Student: The target is a putative phage tail assembly chaperone from Victivallis.

Target sequence: MDNHKEITLIAGDKELKFNVGISEYNRYLDEMTMTDKVVPAENFLRRTLADKAQKPLLDELCNAGLTLELAGSVIQEFRPQVTITVKK

Starting nanobody sequence: QVKLQQSGGGLVQPGGSLRLSCAASESLEGILLMGWYRQAPGNQRELVATISSRGKINYADSVKGRFTISRDNAKNTVYLQMNNLEPGDTAVYYCNLYIFLPNEGFGDYWGQGTQVTVSS

Structure prediction before any mutation:
């Protein structure tokens, strides 16, 4: 059973694809600290990059300061919104 | 808009205990990291304890074995149990949430602060 989701981001006129599963998401959450939020995000993006030939493009965007913005966009598409309602 | 309401704190003798609470107005589902900082007058704010959304806990070396961070997801509340308090623990304690909000991105939110005073 495939438990990964492919997420495509558009950065300017360029396209990046990420293949994200719950294990990669949980690892990212576990690596966060109050003093280090950028490196875990960068690692998460590198681990989930679907086409490794795009690593130079990803590095360029991260070096330009877009690491958290990219990671946040991937998380937003990966993390399902679940509304739980109790009918009375 | 995430809002934080702190409670607890006060004056206690050395060796005593206090429990701090920080209630969030939003569900903890979006919260990535929760924590406590403290600041004594004239000093920089320093990390005390953190707990991740997955329950991973970290403490500053100065409080290990004396302080315990915990959370209650049903109440959207994070706690700091402080035991064996020392005069050096005197500070204003702030809770902090690092959260991801859809369409807003990552955010840091801070409580209003709670005074803890340890004196004989």
């Amino acid at each position: 059973m495939d438990n990964h989701k492919e997420i495509t981001l558009i950065a300017g006129d360029k396209e990046l694809k990420f293949n994200v599963g719950i294990s990669e998401y949980n690892r990212y959450l576990d690596e966060m600290t109050m003093t280090d939020k950028v490196v875990p995000a960068e690692n998460f993006l590198r681990r989930t990059l679907a086409d490794k030939a795009q690593k130079p493009l990803l590095d360029e965007l991260c070096n330009a300061g877009l690491t958290l913005e990219l990671a946040g966009s991937v998380i937003q598409e990966f993390r399902p919104q679940v509304t739980i309602t109790v009918k009375k | 808009q995430v809002k934080l309401q702190q409670s607890g704190g006060g004056l206690v003798q050395p060796g005593g205990s206090l429990r701090l609470s920080c209630a969030a107005s939003e569900s903890l589902e979006g919260i990535l990291l929760m924590g406590w900082y403290r600041q004594a007058p004239g000093n920089q704010r320093e990390l005390v304890a953190t707990i991740s959304s997955r329950g991973k806990i970290n403490y500053a070396d100065s409080v290990k074995g004396r302080f315990t961070i915990s959370r209650d997801n049903a109440k959207n509340t994070v706690y700091l149990q402080m035991n064996n308090l020392e005069p050096g623990d005197t500070a204003v304690y702030y809770c902090n949430l690092y959260i991801f909000l859809p369409n807003e991105g990552f955010g840091d939110y801070w409580g209003q602060g709670t005074q803890v005073t340890v004196s004989s």

Tutor: All structures and binding effects here are computational predictions, with no experimental measurements behind them.

Student: Numbering each chain sequentially, what does mutating the binder's asparagine 58 to glutamate do?

Tutor: It is predicted to boost binding greatly, and this mutant becomes the parent sequence. The starting nanobody cannot be placed reliably on the target, whereas this one can. Yet Glu58, in CDR2, makes no consistent target contact, so the contacts don't explain the gain.

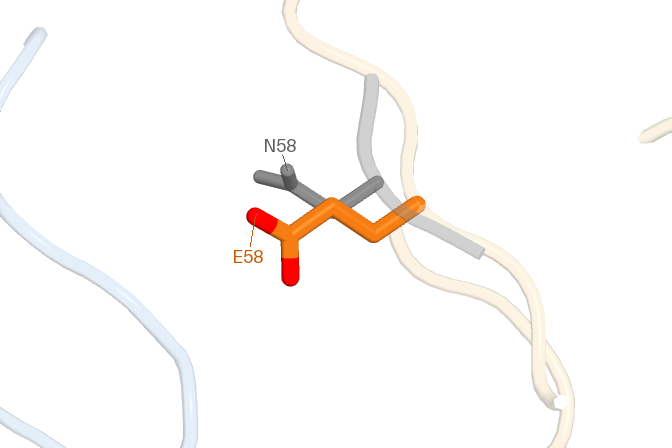
Asparagine 58 to glutamate, with no target residue near enough to draw; close-ups show old side chains in gray, new ones in orange and target residues in blue. Dashes in these pictures mark polar contacts in a single prediction; the text follows the consensus of the predictions, so the two can differ.

Student: What about glycine 30 to asparagine, leucine 33 to arginine and tyrosine 98 to glutamine?

Tutor: That is computed to be strongly unfavorable, so the parent stays. Its Leu33, in CDR1, rests against target Met32, Thr33 and Met34, and its Tyr98, in CDR3, against target Met32 and Lys37. The mutant has no reliable placement. Polar replacements may suit those methionines poorly, though no mutation is isolated.

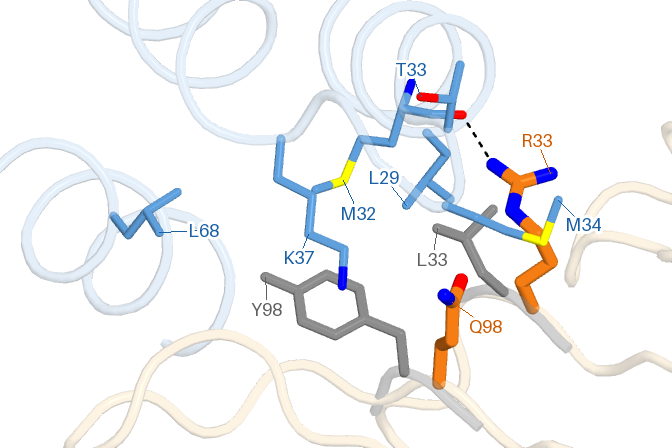
Leucine 33 to arginine and tyrosine 98 to glutamine, near target Met32, Thr33, Met34 and Lys37.

Student: And phenylalanine 100 to valine?

Tutor: This mutant is far less likely to bind, by the model, and is dropped. Phe100 in CDR3 lies against target helix residues Gly72, Ile75 and Gln76. With valine, no convincing complex emerges, perhaps because it covers too little surface in this parent.

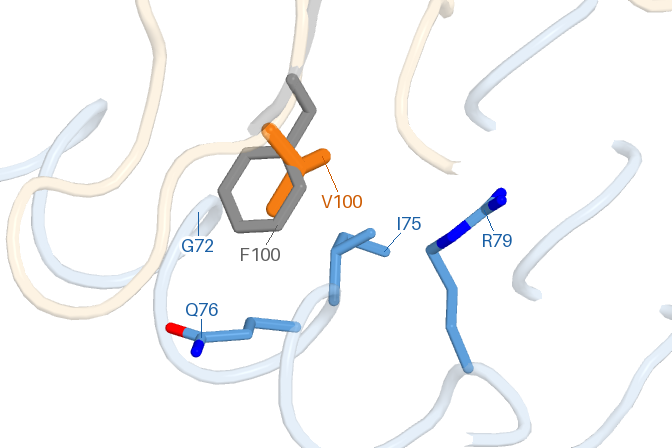
Phenylalanine 100 to valine, beside target Gly72, Ile75, Gln76 and Arg79.

Student: How do glutamate 29 to glycine and tyrosine 98 to valine fare?

Tutor: Together they are predicted to diminish binding sharply. In the parent, Glu29 only brushes target Arg79, Val82 and Ile84, while Tyr98 leans on target Met32 and Lys37. The mutant's placement is uncertain. Losing the aromatic ring is a plausible cause, but either mutation could contribute.

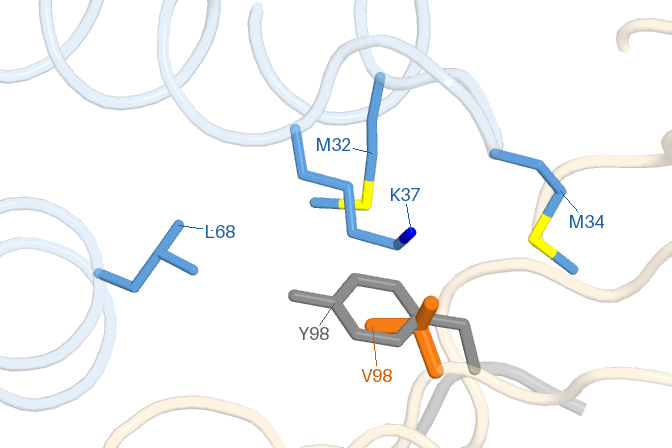
Tyrosine 98 to valine, near target Met32, Met34 and Lys37.

Student: Suppose leucine 33 to glycine, phenylalanine 100 to valine and asparagine 103 to glycine come together?

Tutor: The combination is computed to be favorable and becomes the parent sequence. Binder Gly33 only grazes target Met34, while Val100 meets target Ile75, Gln76 and Arg79. Binder Gly103 keeps a backbone hydrogen bond to target Gln76 but loses asparagine's additional bond.

Elsewhere, binder Lys56 gains a hydrogen bond to the target's Asp30 backbone, and Glu58 gains one to target Thr35, while binder Leu47 and Arg54 lose packing. Smaller residues may let the nanobody settle differently, making valine acceptable, but none earns the credit alone.

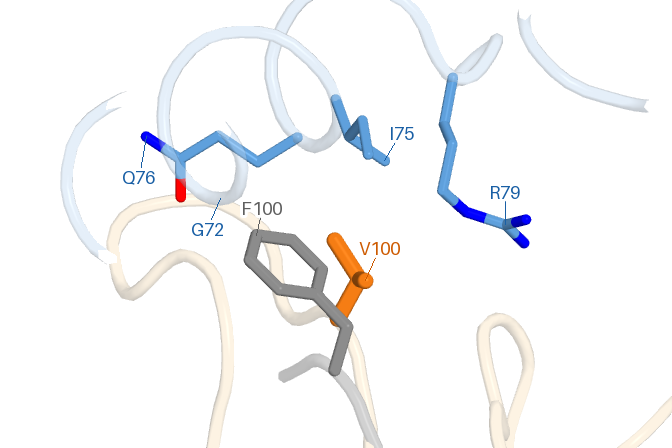
Phenylalanine 100 to valine, with target Gly72, Ile75, Gln76 and Arg79.

Student: What happens with isoleucine 31 to phenylalanine and asparagine 96 to aspartate?

Tutor: Binding is more likely, by the model, and both mutations join the parent sequence. Before and after, position 31 lacks a consistent contact and position 96 just grazes target Met34. Binder Asp108 gains a salt bridge with target Lys37, while Pro102 stops packing against target Gln81, so the benefit may be indirect.

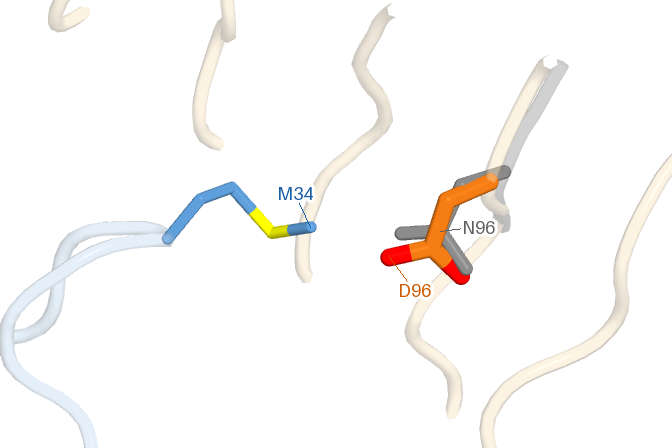
Asparagine 96 to aspartate, near target Met34.

Student: And glutamate 29 to serine, isoleucine 99 to threonine and leucine 101 to lysine?

Tutor: Predicted binding is essentially unchanged, so the parent stays. Position 29 loses a faint contact with target Arg79, and position 99 gains one. Binder Lys101 and Gly30 add backbone hydrogen bonds to target Gln76 and Arg79 respectively, but binder Asp108 loses its salt bridge. These changes may cancel.

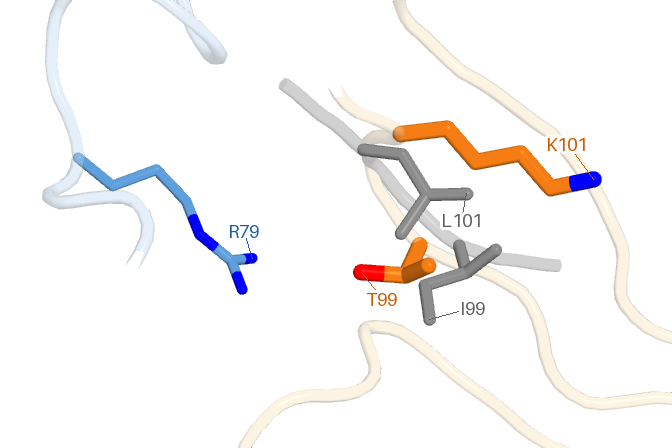
Leucine 101 to lysine and isoleucine 99 to threonine, near target Arg79.

Student: What does glutamate 58 to leucine do?

Tutor: It is computed to be highly unfavorable. The parent's Glu58 sits against target Thr35 and hydrogen bonds to it, whereas the mutant finds no dependable binding position. Leucine's side chain cannot accept a hydrogen bond, which may explain the loss.

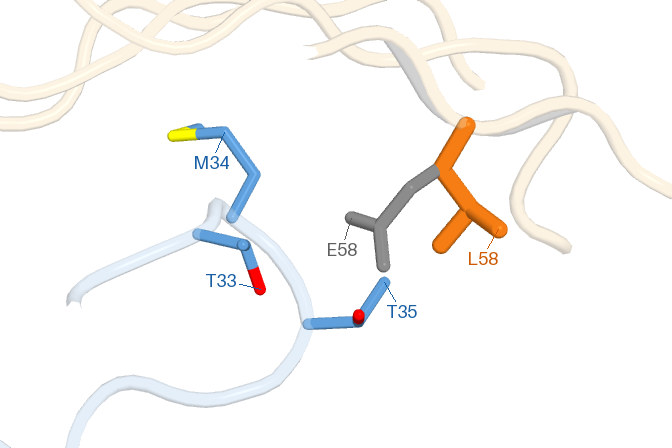
Glutamate 58 to leucine, overlaid on the parent's pose, near target Thr33, Met34 and Thr35.

Student: How about glycine 105 to tyrosine?

Tutor: The model makes this mutant much less likely to bind. Gly105's backbone hydrogen bond to target Gln76 fades to a light touch, and binder Phe106 leaves target Tyr28, Ala71 and Ile75. New contacts from binder Glu29 and Arg54 apparently don't compensate. A side chain here may distort CDR3.

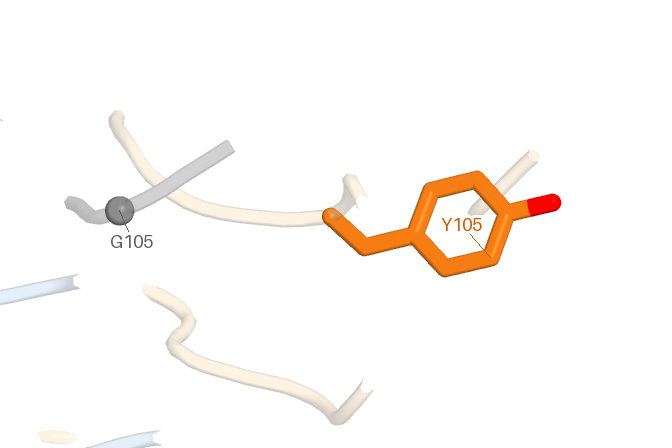
Glycine 105 to tyrosine, with the parent overlaid on the mutant's pose and no target residue close enough to draw.

Student: What of glycine 30 to phenylalanine, lysine 56 to arginine and glycine 103 to serine?

Tutor: They are predicted to diminish binding greatly. Binder Arg56 hydrogen bonds to the target backbone at Asp30 and Glu31 but lacks lysine's packing against target Thr33. Binder Phe30 and Ser103 hold no lasting contacts, so position 103's bond to target Gln76 disappears. Binder Phe106 trades target Tyr28, Ala71 and Ile75 for Glu69, probably a poor exchange for a hydrophobic ring. No single mutation can be blamed.

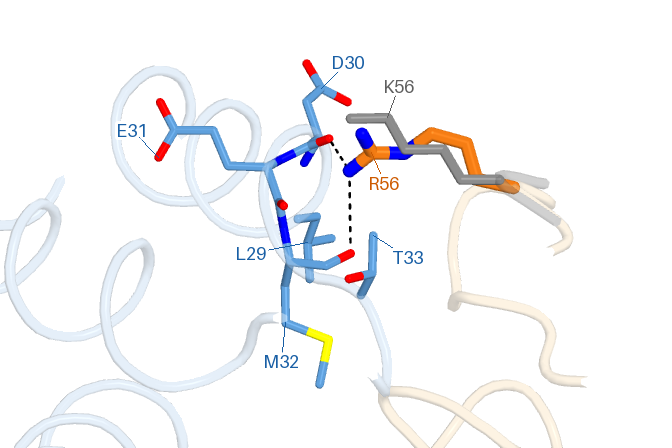
Lysine 56 to arginine, near target Asp30, Glu31 and Thr33.

Student: And glycine 33 to glutamate, isoleucine 51 to tryptophan and proline 102 to threonine?

Tutor: This set is computed to be very unfavorable. The parent's Gly33 and Ile51 skim target Met34, and its Pro102 skims target Gln76; the mutant cannot be positioned convincingly. Added charge or bulk beside the methionine may interfere, as might losing proline's rigidity.

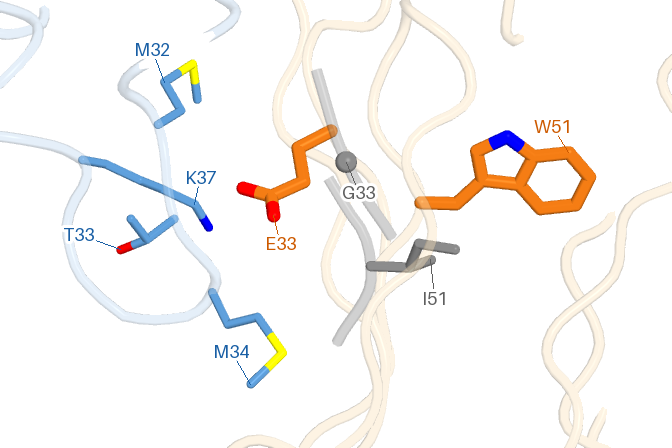
Glycine 33 to glutamate and isoleucine 51 to tryptophan, near target Met32, Thr33, Met34 and Lys37.

Student: How does leucine 101 to tryptophan fare?

Tutor: Binding becomes far less likely, by the model. Either residue only brushes target Gln76, and binder Arg54 even gains a hydrogen bond to the target's Asn26 backbone. The contacts leave this result unexplained.

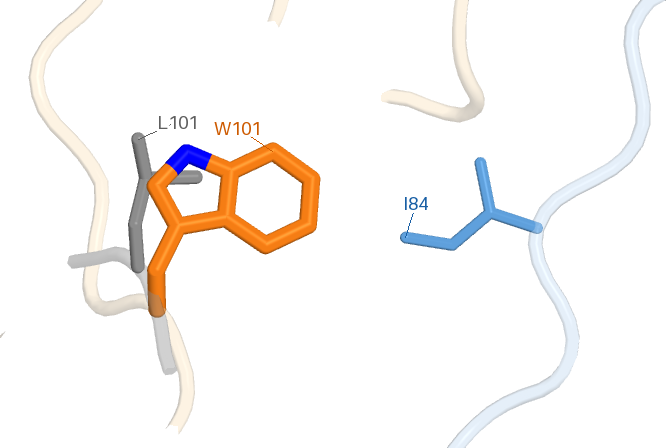
Leucine 101 to tryptophan, near target Ile84.

Student: What about glutamate 58 to serine with glycine 105 to serine?

Tutor: Predicted binding is greatly diminished. In the parent these positions hydrogen bond to target Thr35 and Gln76 respectively, but the mutant yields no trustworthy complex. Serine may be too short at 58, too restrictive at 105, or both.

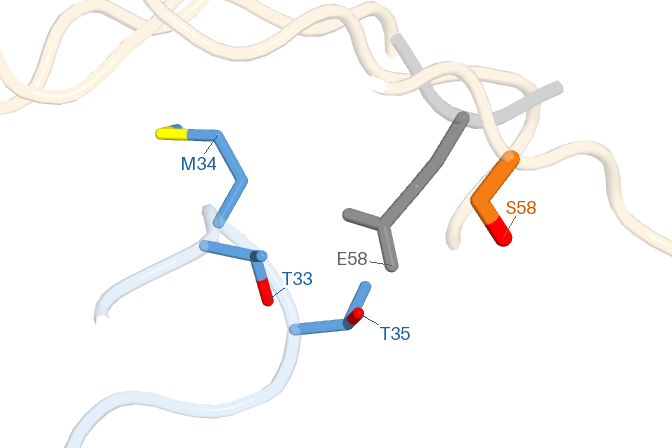
Glutamate 58 to serine, near target Thr33, Met34 and Thr35.

Student: And glycine 30 to leucine?

Tutor: The computed effect is strongly unfavorable. Position 30 goes from grazing target Arg79 to making a backbone hydrogen bond with it, but binder Val100 loses its packing against target Ile75. That hydrophobic contact may matter more than the new bond.

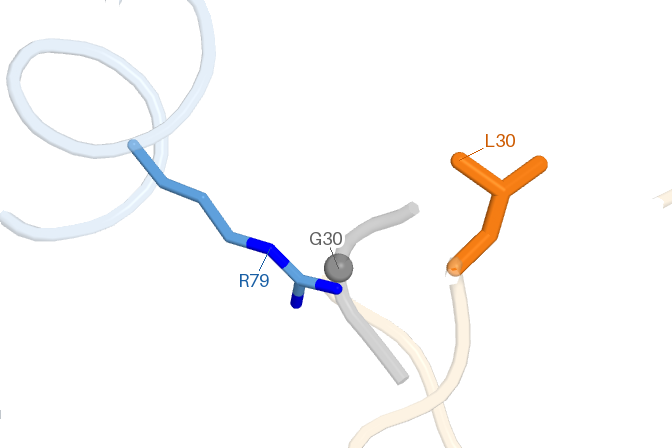
Glycine 30 to leucine, near target Arg79.

Student: What does lysine 56 to serine do?

Tutor: It is predicted to diminish binding sharply. Lysine reaches the target's Asp30 backbone and lies along its Thr33, whereas serine only brushes that threonine, suggesting that length matters. The salt bridge from binder Asp108 to target Lys37 also disappears.

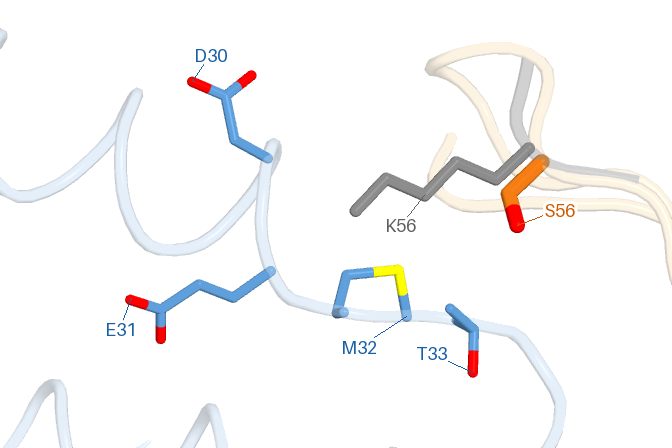
Lysine 56 to serine, near target Asp30 and Thr33.

Student: How about glycine 105 to threonine?

Tutor: This mutant is far less likely to bind, by the model. Binder positions 105 and 103 lose their backbone hydrogen bonds to target Gln76, and Phe106 leaves target Tyr28 and Ala71, although binder Leu32 and Leu101 gain contacts. As with tyrosine, the loop's shape seems to depend on glycine.

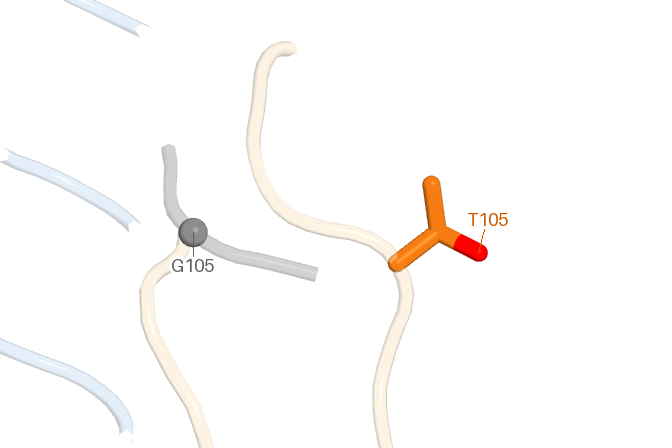
Glycine 105 to threonine, with the parent overlaid on the mutant's pose and no target residue close enough to draw.

Student: Which design is best overall?

Tutor: The current parent sequence, carrying Phe31, Gly33, Glu58, Asp96, Val100 and Gly103. It is predicted to be far more likely to bind than the starting nanobody, with moderate confidence in its interface.

Final sequence: QVKLQQSGGGLVQPGGSLRLSCAASESLEGFLGMGWYRQAPGNQRELVATISSRGKIEYADSVKGRFTISRDNAKNTVYLQMNNLEPGDTAVYYCDLYIVLPGEGFGDYWGQGTQVTVSS

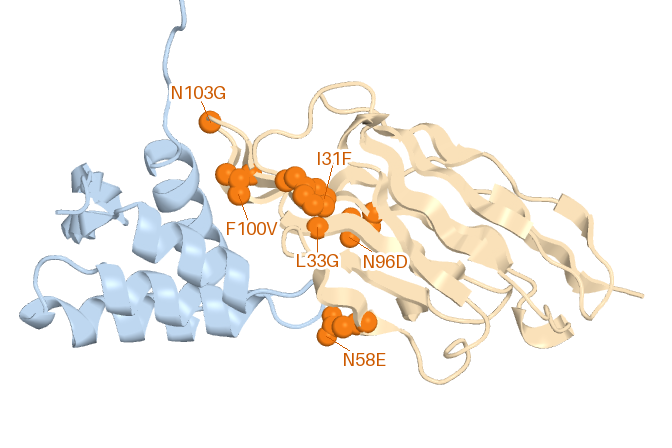
The final complex, with the target pale blue, the binder pale orange and side chains that differ from the start as orange spheres.

Student: So what does this target want from a binder?

Tutor: The predictions favor hydrophobic cover on its helices, with binder Phe106 against target Tyr28, Leu68, Ala71, Gly72 and Ile75, and Val100 against target Ile75 and Gln76. Binder residues 103 to 105 make backbone hydrogen bonds to that glutamine, with glycine preferred at 105. Binder Leu32, Thr50 and aromatic Tyr98 cover the target's loop methionines, Met32 and Met34.

Around these, the model favors charged binder side chains: long Lys56 reaching the target's Asp30 backbone, Glu58 bonding to target Thr35, and Arg54 and Asp108 forming salt bridges with target Asp30 and Lys37 respectively.

The predictions argue against shortening binder Lys56, replacing Glu58 or Gly105, and placing leucine at 30 or tryptophan at 101. Charge at 33 and replacing Tyr98 also look unfavorable, though that evidence comes only from combined mutations.